A binder for this site has to recognise an exposed tryptophan set among loops, acidic side chains and backbone groups that compete for water. It must cover nonpolar surface while offering partners to the polar atoms that it buries. The target was a thioredoxin domain-containing protein from a viral metagenome, and the binder was a 78-residue miniprotein. All structures and binding changes described here came from computational prediction, and none was measured experimentally.

Target sequence: MKYHRGTEKQKSSKPITIGLVYAEWCGHCQALKPEWEKLKETLSKNKKCNIFEVEDSDVNKDAKLKSVGKKINGGSIQVNGFPTLFKILNGNVEYYNGERTFDALLKWANRTFSYGGKTRKNRRNQVTRKNRV

Starting binder sequence: EEIKKYGKNRSQVRFDDGYALIRYIKNGKPIFYLGIENPDGSSQKKKLTKKLKKEFKKYLKKKSKKFYKLFLKMLKLQ

Folding the sequences together gives this model.
């Protein structure tokens, strides 16, 4: 005889986590903000997506990153600069380096195909200037 | 052009070329970082070590006396 006992963990588990690590001092983060706010609003209606965000000076930043990082098999979230945009899916983390428009971010957030796929966007290898002090 | 304050625990000043000095108060002590905004859309925060402070002072002296004075003022902020 099976008994009906709901487990709340099943209902709160979402397969996709879309995350942002940002800093208030960061101009690139300020430029991202309106696109990110649109993305959050849209994804709040998506039952498959969990939204994560943390600001650089948050006293709980490290704890929050550690907690969400438990979804990653054998790894952690790497924060090498700001903004850091990431997706966790099936125990894997993917970092976003594409266009920071709402449309591009939404396509990326909804994508569920393998990491071995090549990027099909017009961004192959951007030449970046290195600034050393 | 001026030191800006954001709540009790953060101050910053922006310079040219994407640089900023950022001051946090942690456990009653100031901690300084150099913020670097790159053209590729990324920004980094580097702790203001003795070596980095020396190099950045040299850069600012060459770049702008006004910015150099602002940098020194920020380091002495109470």
């Amino acid at each position: 005889m099976k008994y009906h006992r709901g487990t709340e963990k099943q209902k709160s588990s979402k397969p996709i986590t879309i995350g942002l690590v940002y800093a208030e001092w960061c101009g690139h983060c300020q430029a991202l903000k309106p696109e990110w706010e649109k993305l959050k609003e849209t994804l709040s209606k998506n039952k498959k997506c969990n939204i994560f965000e943390v600001e650089d000076s948050d006293v709980n930043k490290d704890a929050k990153l550690k907690s969400v990082g438990k979804k990653i098999n054998g790894g952690s979230i790497q924060v090498n600069g700001f903004p850091t945009l990431f997706k966790i899916l099936n125990g894997n983390v993917e970092y976003y380096n594409g266009e920071r428009t709402f449309d591009a971010l939404l396509k990326w957030a909804n994508r569920t195909f393998s990491y071995g796929g090549k990027t099909r966007k017009n961004r192959r290898n951007q030449v970046t200037r290195k600034n050393r002090v | 052009e001026e030191i800006k304050k954001y709540g009790k625990n953060r101050s910053q000043v922006r310079f040219d070329d994407g640089y900023a000095l950022i001051r946090y108060i942690k456990n009653g002590k100031p901690i300084f970082y150099l913020g670097i905004e790159n053209p590729d859309g990324s920004s980094q925060k580097k702790k203001l070590t003795k070596k980095l402070k020396k190099e950045f002072k040299k850069y600012l002296k060459k770049k702008s006396k006004k910015f150099y004075k602002l940098f020194l003022k920020m380091l002495k902020l109470q």

In the starting model, binder strands lay against the target's W25–H28 segment. Binder Q12, I22, S43 and K45 surrounded target W25, and R14 hydrogen-bonded to its backbone. Binder K45 also formed a salt bridge with target D56, while the backbone of G41 bonded to target R100. Each trial made one mutation in the binder and was compared with the incumbent, the best design up to that point.

## Trial 1: S42D

S42D placed an acid in the fifth strand, where serine had only grazed target H28 and F82. Predicted binding was essentially unchanged, and the starting design remained the incumbent. Aspartate brushed the same residues plus G81 and P83, but apparently found no partner for its charge.

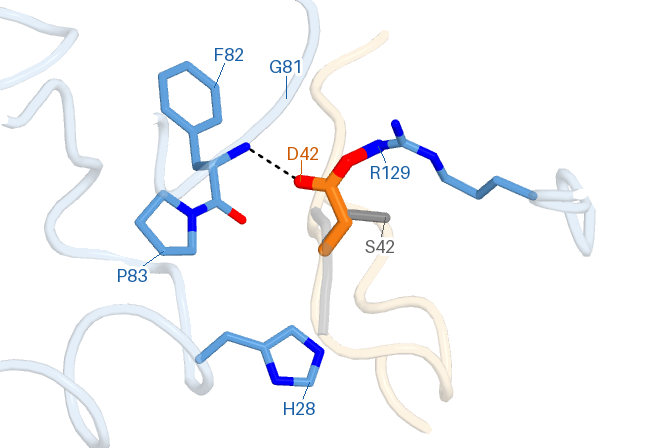
S42D beside target H28, G81, F82 and P83, with the old side chain in gray, the new one in orange and the target's residues in blue. Only one of the repeated predictions is pictured each time, with dashes for its possible hydrogen bonds; only those that persist from model to model count as bonds in the text.

## Trial 2: E37M

Binder E37, in the fourth strand, hydrogen-bonded to the backbone of target G27 and rested against G27 and H28. With E37M the modelled interface deteriorated, so glutamate stayed. The mutant could not be placed reliably on the target. A sizeable nonpolar side chain may be a poor neighbour for this exposed backbone.

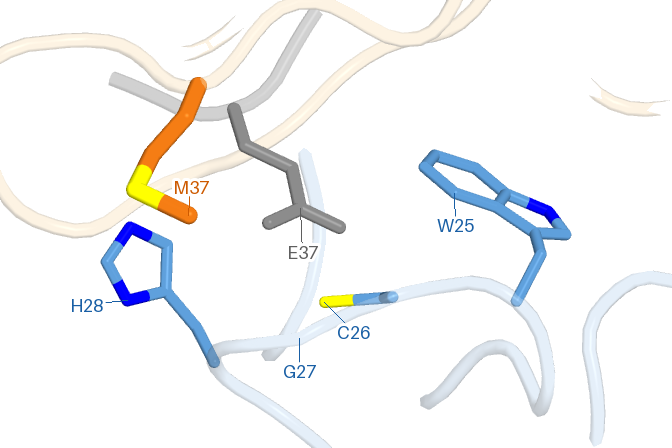
E37M with target W25, C26, G27 and H28.

## Trial 3: Q44I

Q44I introduced a branched hydrocarbon into the fifth strand, replacing a glutamine in marginal contact with target W25, N80 and G81. The two designs were about equal by the score, and the incumbent stood. Isoleucine merely skimmed W25 and N80, probably burying too little surface to matter.

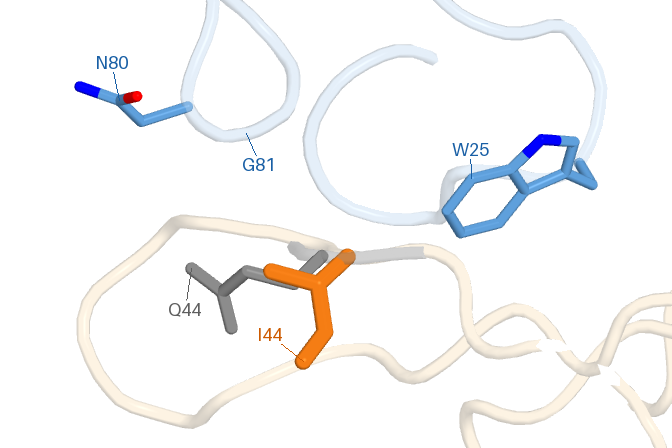
Q44I near target W25, N80 and G81.

## Trial 4: N38R

Binder N38, in the fourth strand, used its backbone to hydrogen-bond to target H28. N38R left the design about as likely to bind, by the model, and was not adopted. Arginine made the same bond, as might be expected of a contact that needs no side-chain atoms.

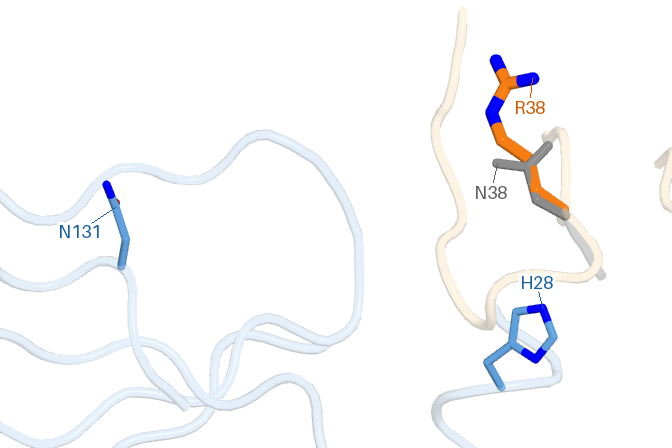
N38R with target H28 and N131.

## Trial 5: Q12V

Q12V shortened a second-strand side chain that lay against target W25 and removed its amide. The modelled interface held level, and the mutation was set aside. Valine still packed on W25, and binder Y6 gained contact with target E24. Valine seemed to cover the tryptophan adequately without offering any advantage.

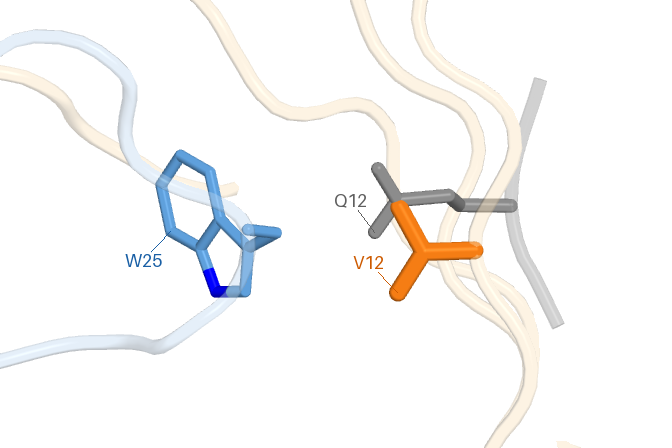
Q12V next to target W25.

## Trial 6: E37S

E37S put a short hydroxyl side chain in place of the glutamate that bonded to the target G27 backbone and packed on H28. Little change in binding was predicted, and the incumbent was retained. Serine lost the hydrogen bond and approached target W25–H28 only loosely. That bond therefore appeared dispensable, suggesting that methionine's nonpolar bulk had been the difficulty.

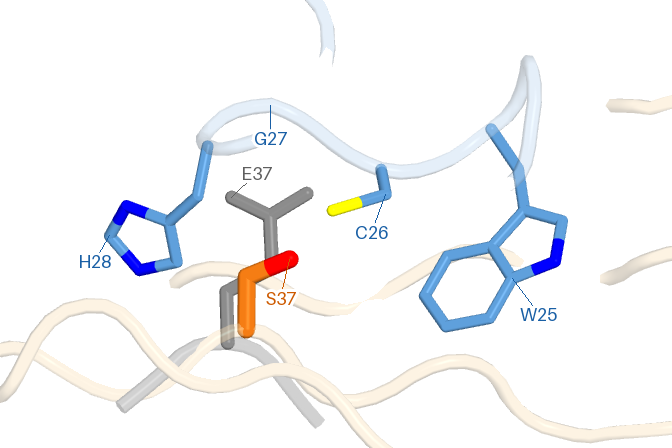
E37S alongside target W25, C26, G27 and H28.

## Trial 7: S43Y

Binder S43, in the fifth strand, nestled against target W25 and C26 and shared a backbone-to-backbone hydrogen bond with F82. S43Y was predicted to impair binding severely and was rejected. No dependable bound arrangement emerged. Backbone pairing brings the chains close together here, probably leaving no room for an aromatic ring.

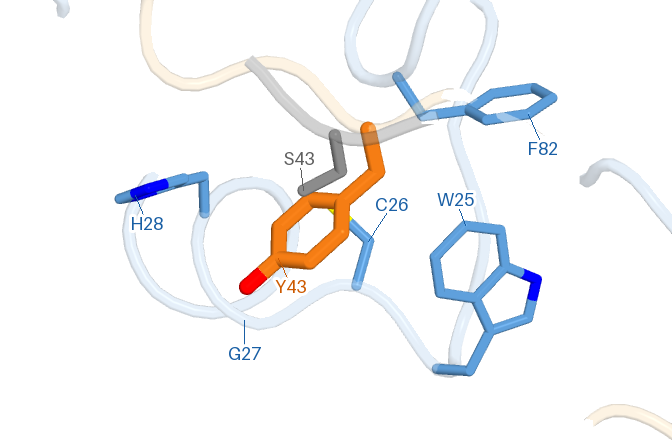
S43Y among target W25, C26, G27, H28 and F82.

## Trial 8: E55M

E55M removed a charge from the binder's first helix, where glutamate made only glancing contact with V133, the target's last residue. Predicted binding hardly moved, and the incumbent was kept. Methionine made no consistent contact with the target, so this position seemed peripheral.

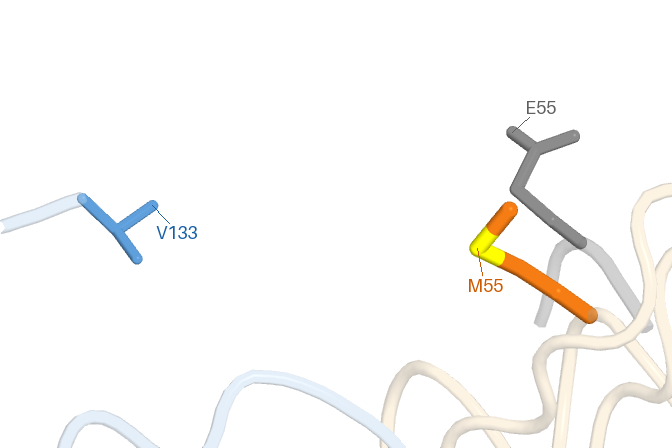
Binder mutation E55M and target V133.

## Trial 9: E37I

E37I exchanged the glutamate beside target G27 and H28, and its bond to the G27 backbone, for a β-branched hydrocarbon. The mutant was far inferior by the score and was discarded. Its position on the target was uncertain. Isoleucine carries nonpolar bulk close to the main chain, which may have been especially hard to accommodate.

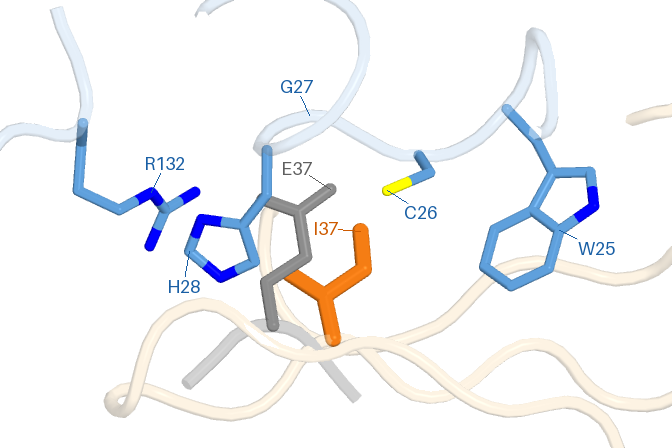
E37I with target W25, C26, G27, H28 and R132.

## Trial 10: E37F

E37F offered an aromatic ring where glutamate had lain against target H28 and bonded to the G27 backbone. By the model, this design was less likely to bind, and E37 was retained. Again the complex had no trustworthy geometry. Three hydrophobic replacements had now lowered the prediction while serine had not, suggesting a preference for polar or small residues.

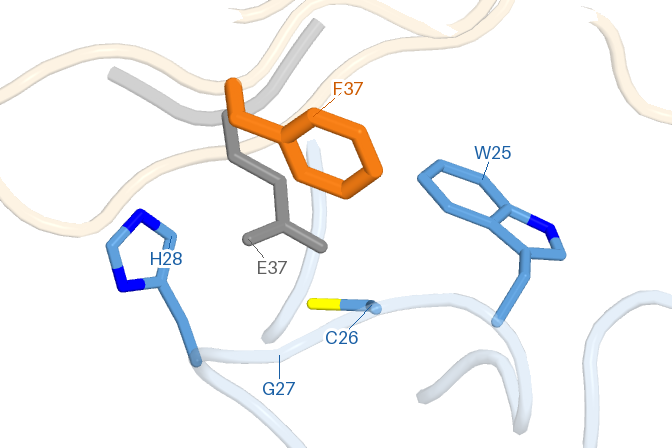
E37F beside target W25, C26, G27 and H28.

## Trial 11: Y19F

Y19F removed the hydroxyl from a third-strand tyrosine that packed on target V133. The modelled interface neither improved nor deteriorated appreciably, leaving the starting design in place. Phenylalanine had no persistent target contact, which implied that touching the end of the target chain contributed little.

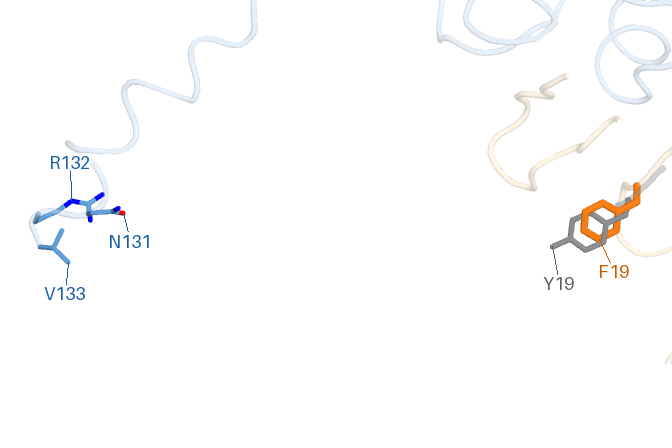
Y19F near target N131, R132 and V133.

## Trial 12: R10Y

R10Y replaced a flexible, positively charged residue in the second strand that had only brushed target E24 and W25. The mutant was predicted to bind more tightly and became the incumbent. Y10 packed on target S57, and the binder shifted so that its R14 and A20 both packed on target W25. The benefit may have come from the ring's contact, the fuller enclosure of the tryptophan, or both.

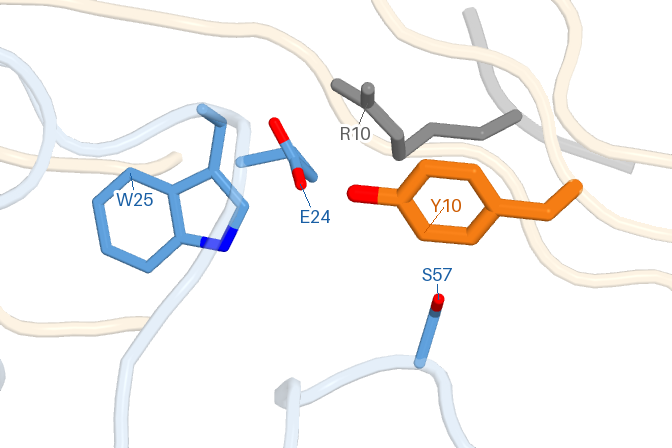
R10Y with target E24, W25 and S57.

## Trial 13: Q12Y

In the incumbent carrying Y10, binder Q12 lay against target E24 and W25 and hydrogen-bonded to the W25 backbone. Q12Y improved the modelled interface greatly and was carried forward. Y12 packed on both residues and bonded to the E24 backbone instead. Binder Y10 also gained contact with E24, although R14 lost a hydrogen bond to target Q30. Tyrosine probably suited this spot by combining a broad ring with a hydroxyl able to reach the backbone. Valine offered neither, though it had been tested before Y10 was present.

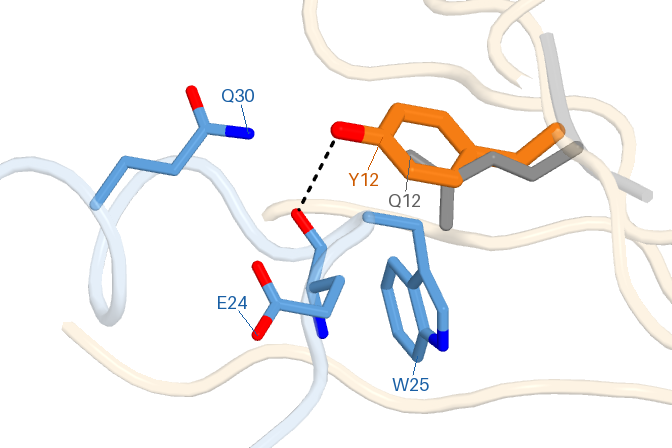
Q12Y with target E24, W25 and Q30.

## Trial 14: S43L

S43L enlarged the serine that sat against target W25 and C26 and paired with the F82 backbone. This design was predicted to bind much more weakly than the incumbent, which was kept. The model gave no reliable placement for it. Like tyrosine, leucine was probably too large for the space.

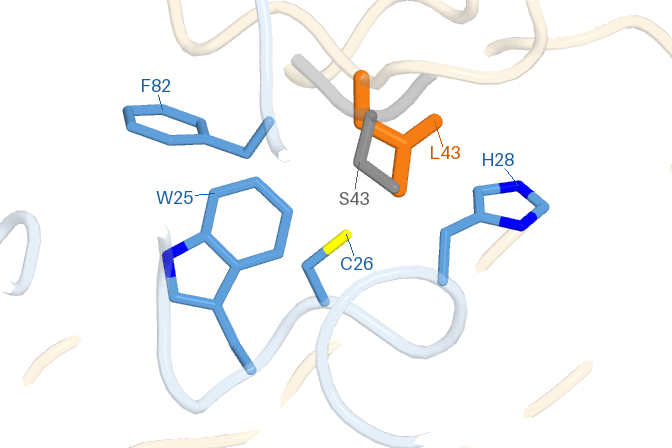
S43L among target W25, C26, H28 and F82.

## Trial 15: S43A

S43A removed the hydroxyl from the same serine, next to target W25, C26 and F82. The mutant was superior by the score and took over as the incumbent. Alanine preserved the W25 packing and the backbone bond to F82, but no longer packed on C26, and binder K45 lost its packing on W25. These contacts did not explain the gain. One possibility is that a methyl group fitted the confined space without the cost of stripping water from a hydroxyl.

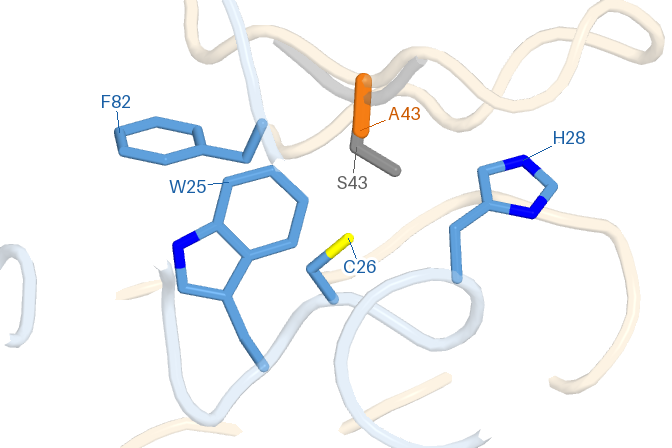
S43A among target W25, C26, H28 and F82.

## Trial 16: G35A

G35A added a methyl group in the fourth strand, where glycine had scarcely reached target W25. The mutation was predicted to impair binding and was not kept. A35 packed on W25, as did binder Y10 and K45, and Y10 bonded to the W25 backbone, while binder A20 lost its contact with that residue. The added contacts did not account for the decline, though the methyl may have nudged the tryptophan out of a better fit.

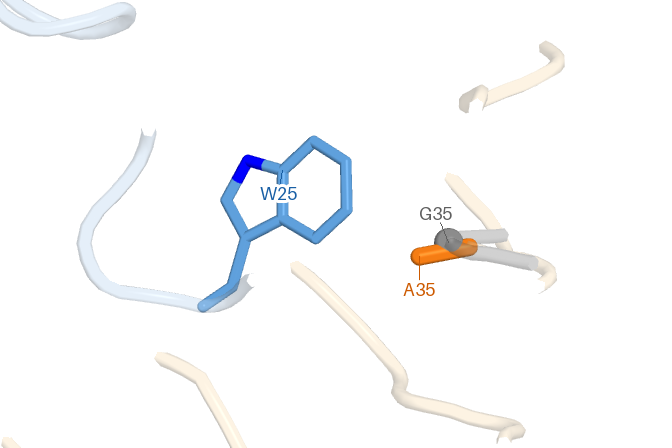
G35A next to target W25.

## The final design

The best design overall carried R10Y, Q12Y and S43A. Its interface was modelled with confidence, and it was far more likely to bind, by the model, than the starting design.

Final binder sequence: EEIKKYGKNYSYVRFDDGYALIRYIKNGKPIFYLGIENPDGSAQKKKLTKKLKKEFKKYLKKKSKKFYKLFLKMLKLQ

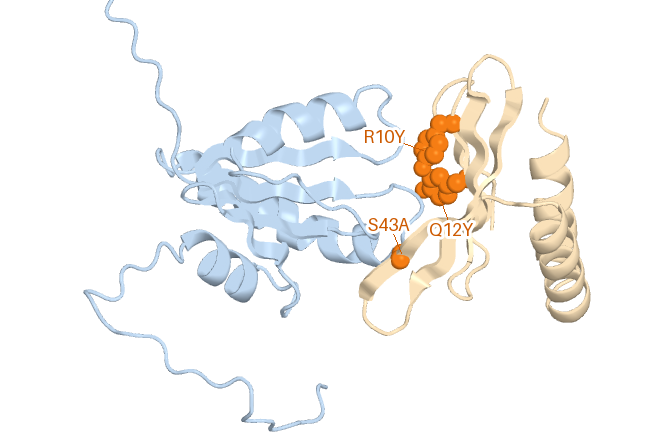
The whole final complex, with the target in pale blue, the binder in pale orange and the side chains that differ from the start as orange spheres.

## What the target wanted from a binder

The predictions favored a close-fitting enclosure for target W25, supplied by binder Y12, R14, A20, I22 and A43. Tyrosines at binder positions 10 and 12 suited the surface formed by target E24, W25 and S57. Hydrogen bonds to the target backbone ran from binder Y12 to E24, R14 to W25, E37 to G27 and A43 to F82, while the backbones of binder N38 and G41 bonded to target H28 and R100. Target D56 received a hydrogen bond from binder Y24 and a salt bridge from K45, although that lysine also lay near the like charge of target K61. Several of these contacts were never tested by mutation.

The predictions also favored very small residues where the chains came closest, with alanine at binder position 43 and glycine at 35, and a polar residue, glutamate or serine, at 37. The substitutions tried at binder positions 19, 38, 42, 44 and 55 made little difference. The changes to avoid, by the model, were bulky side chains at 43, large hydrophobic ones at 37, and even an added methyl at 35.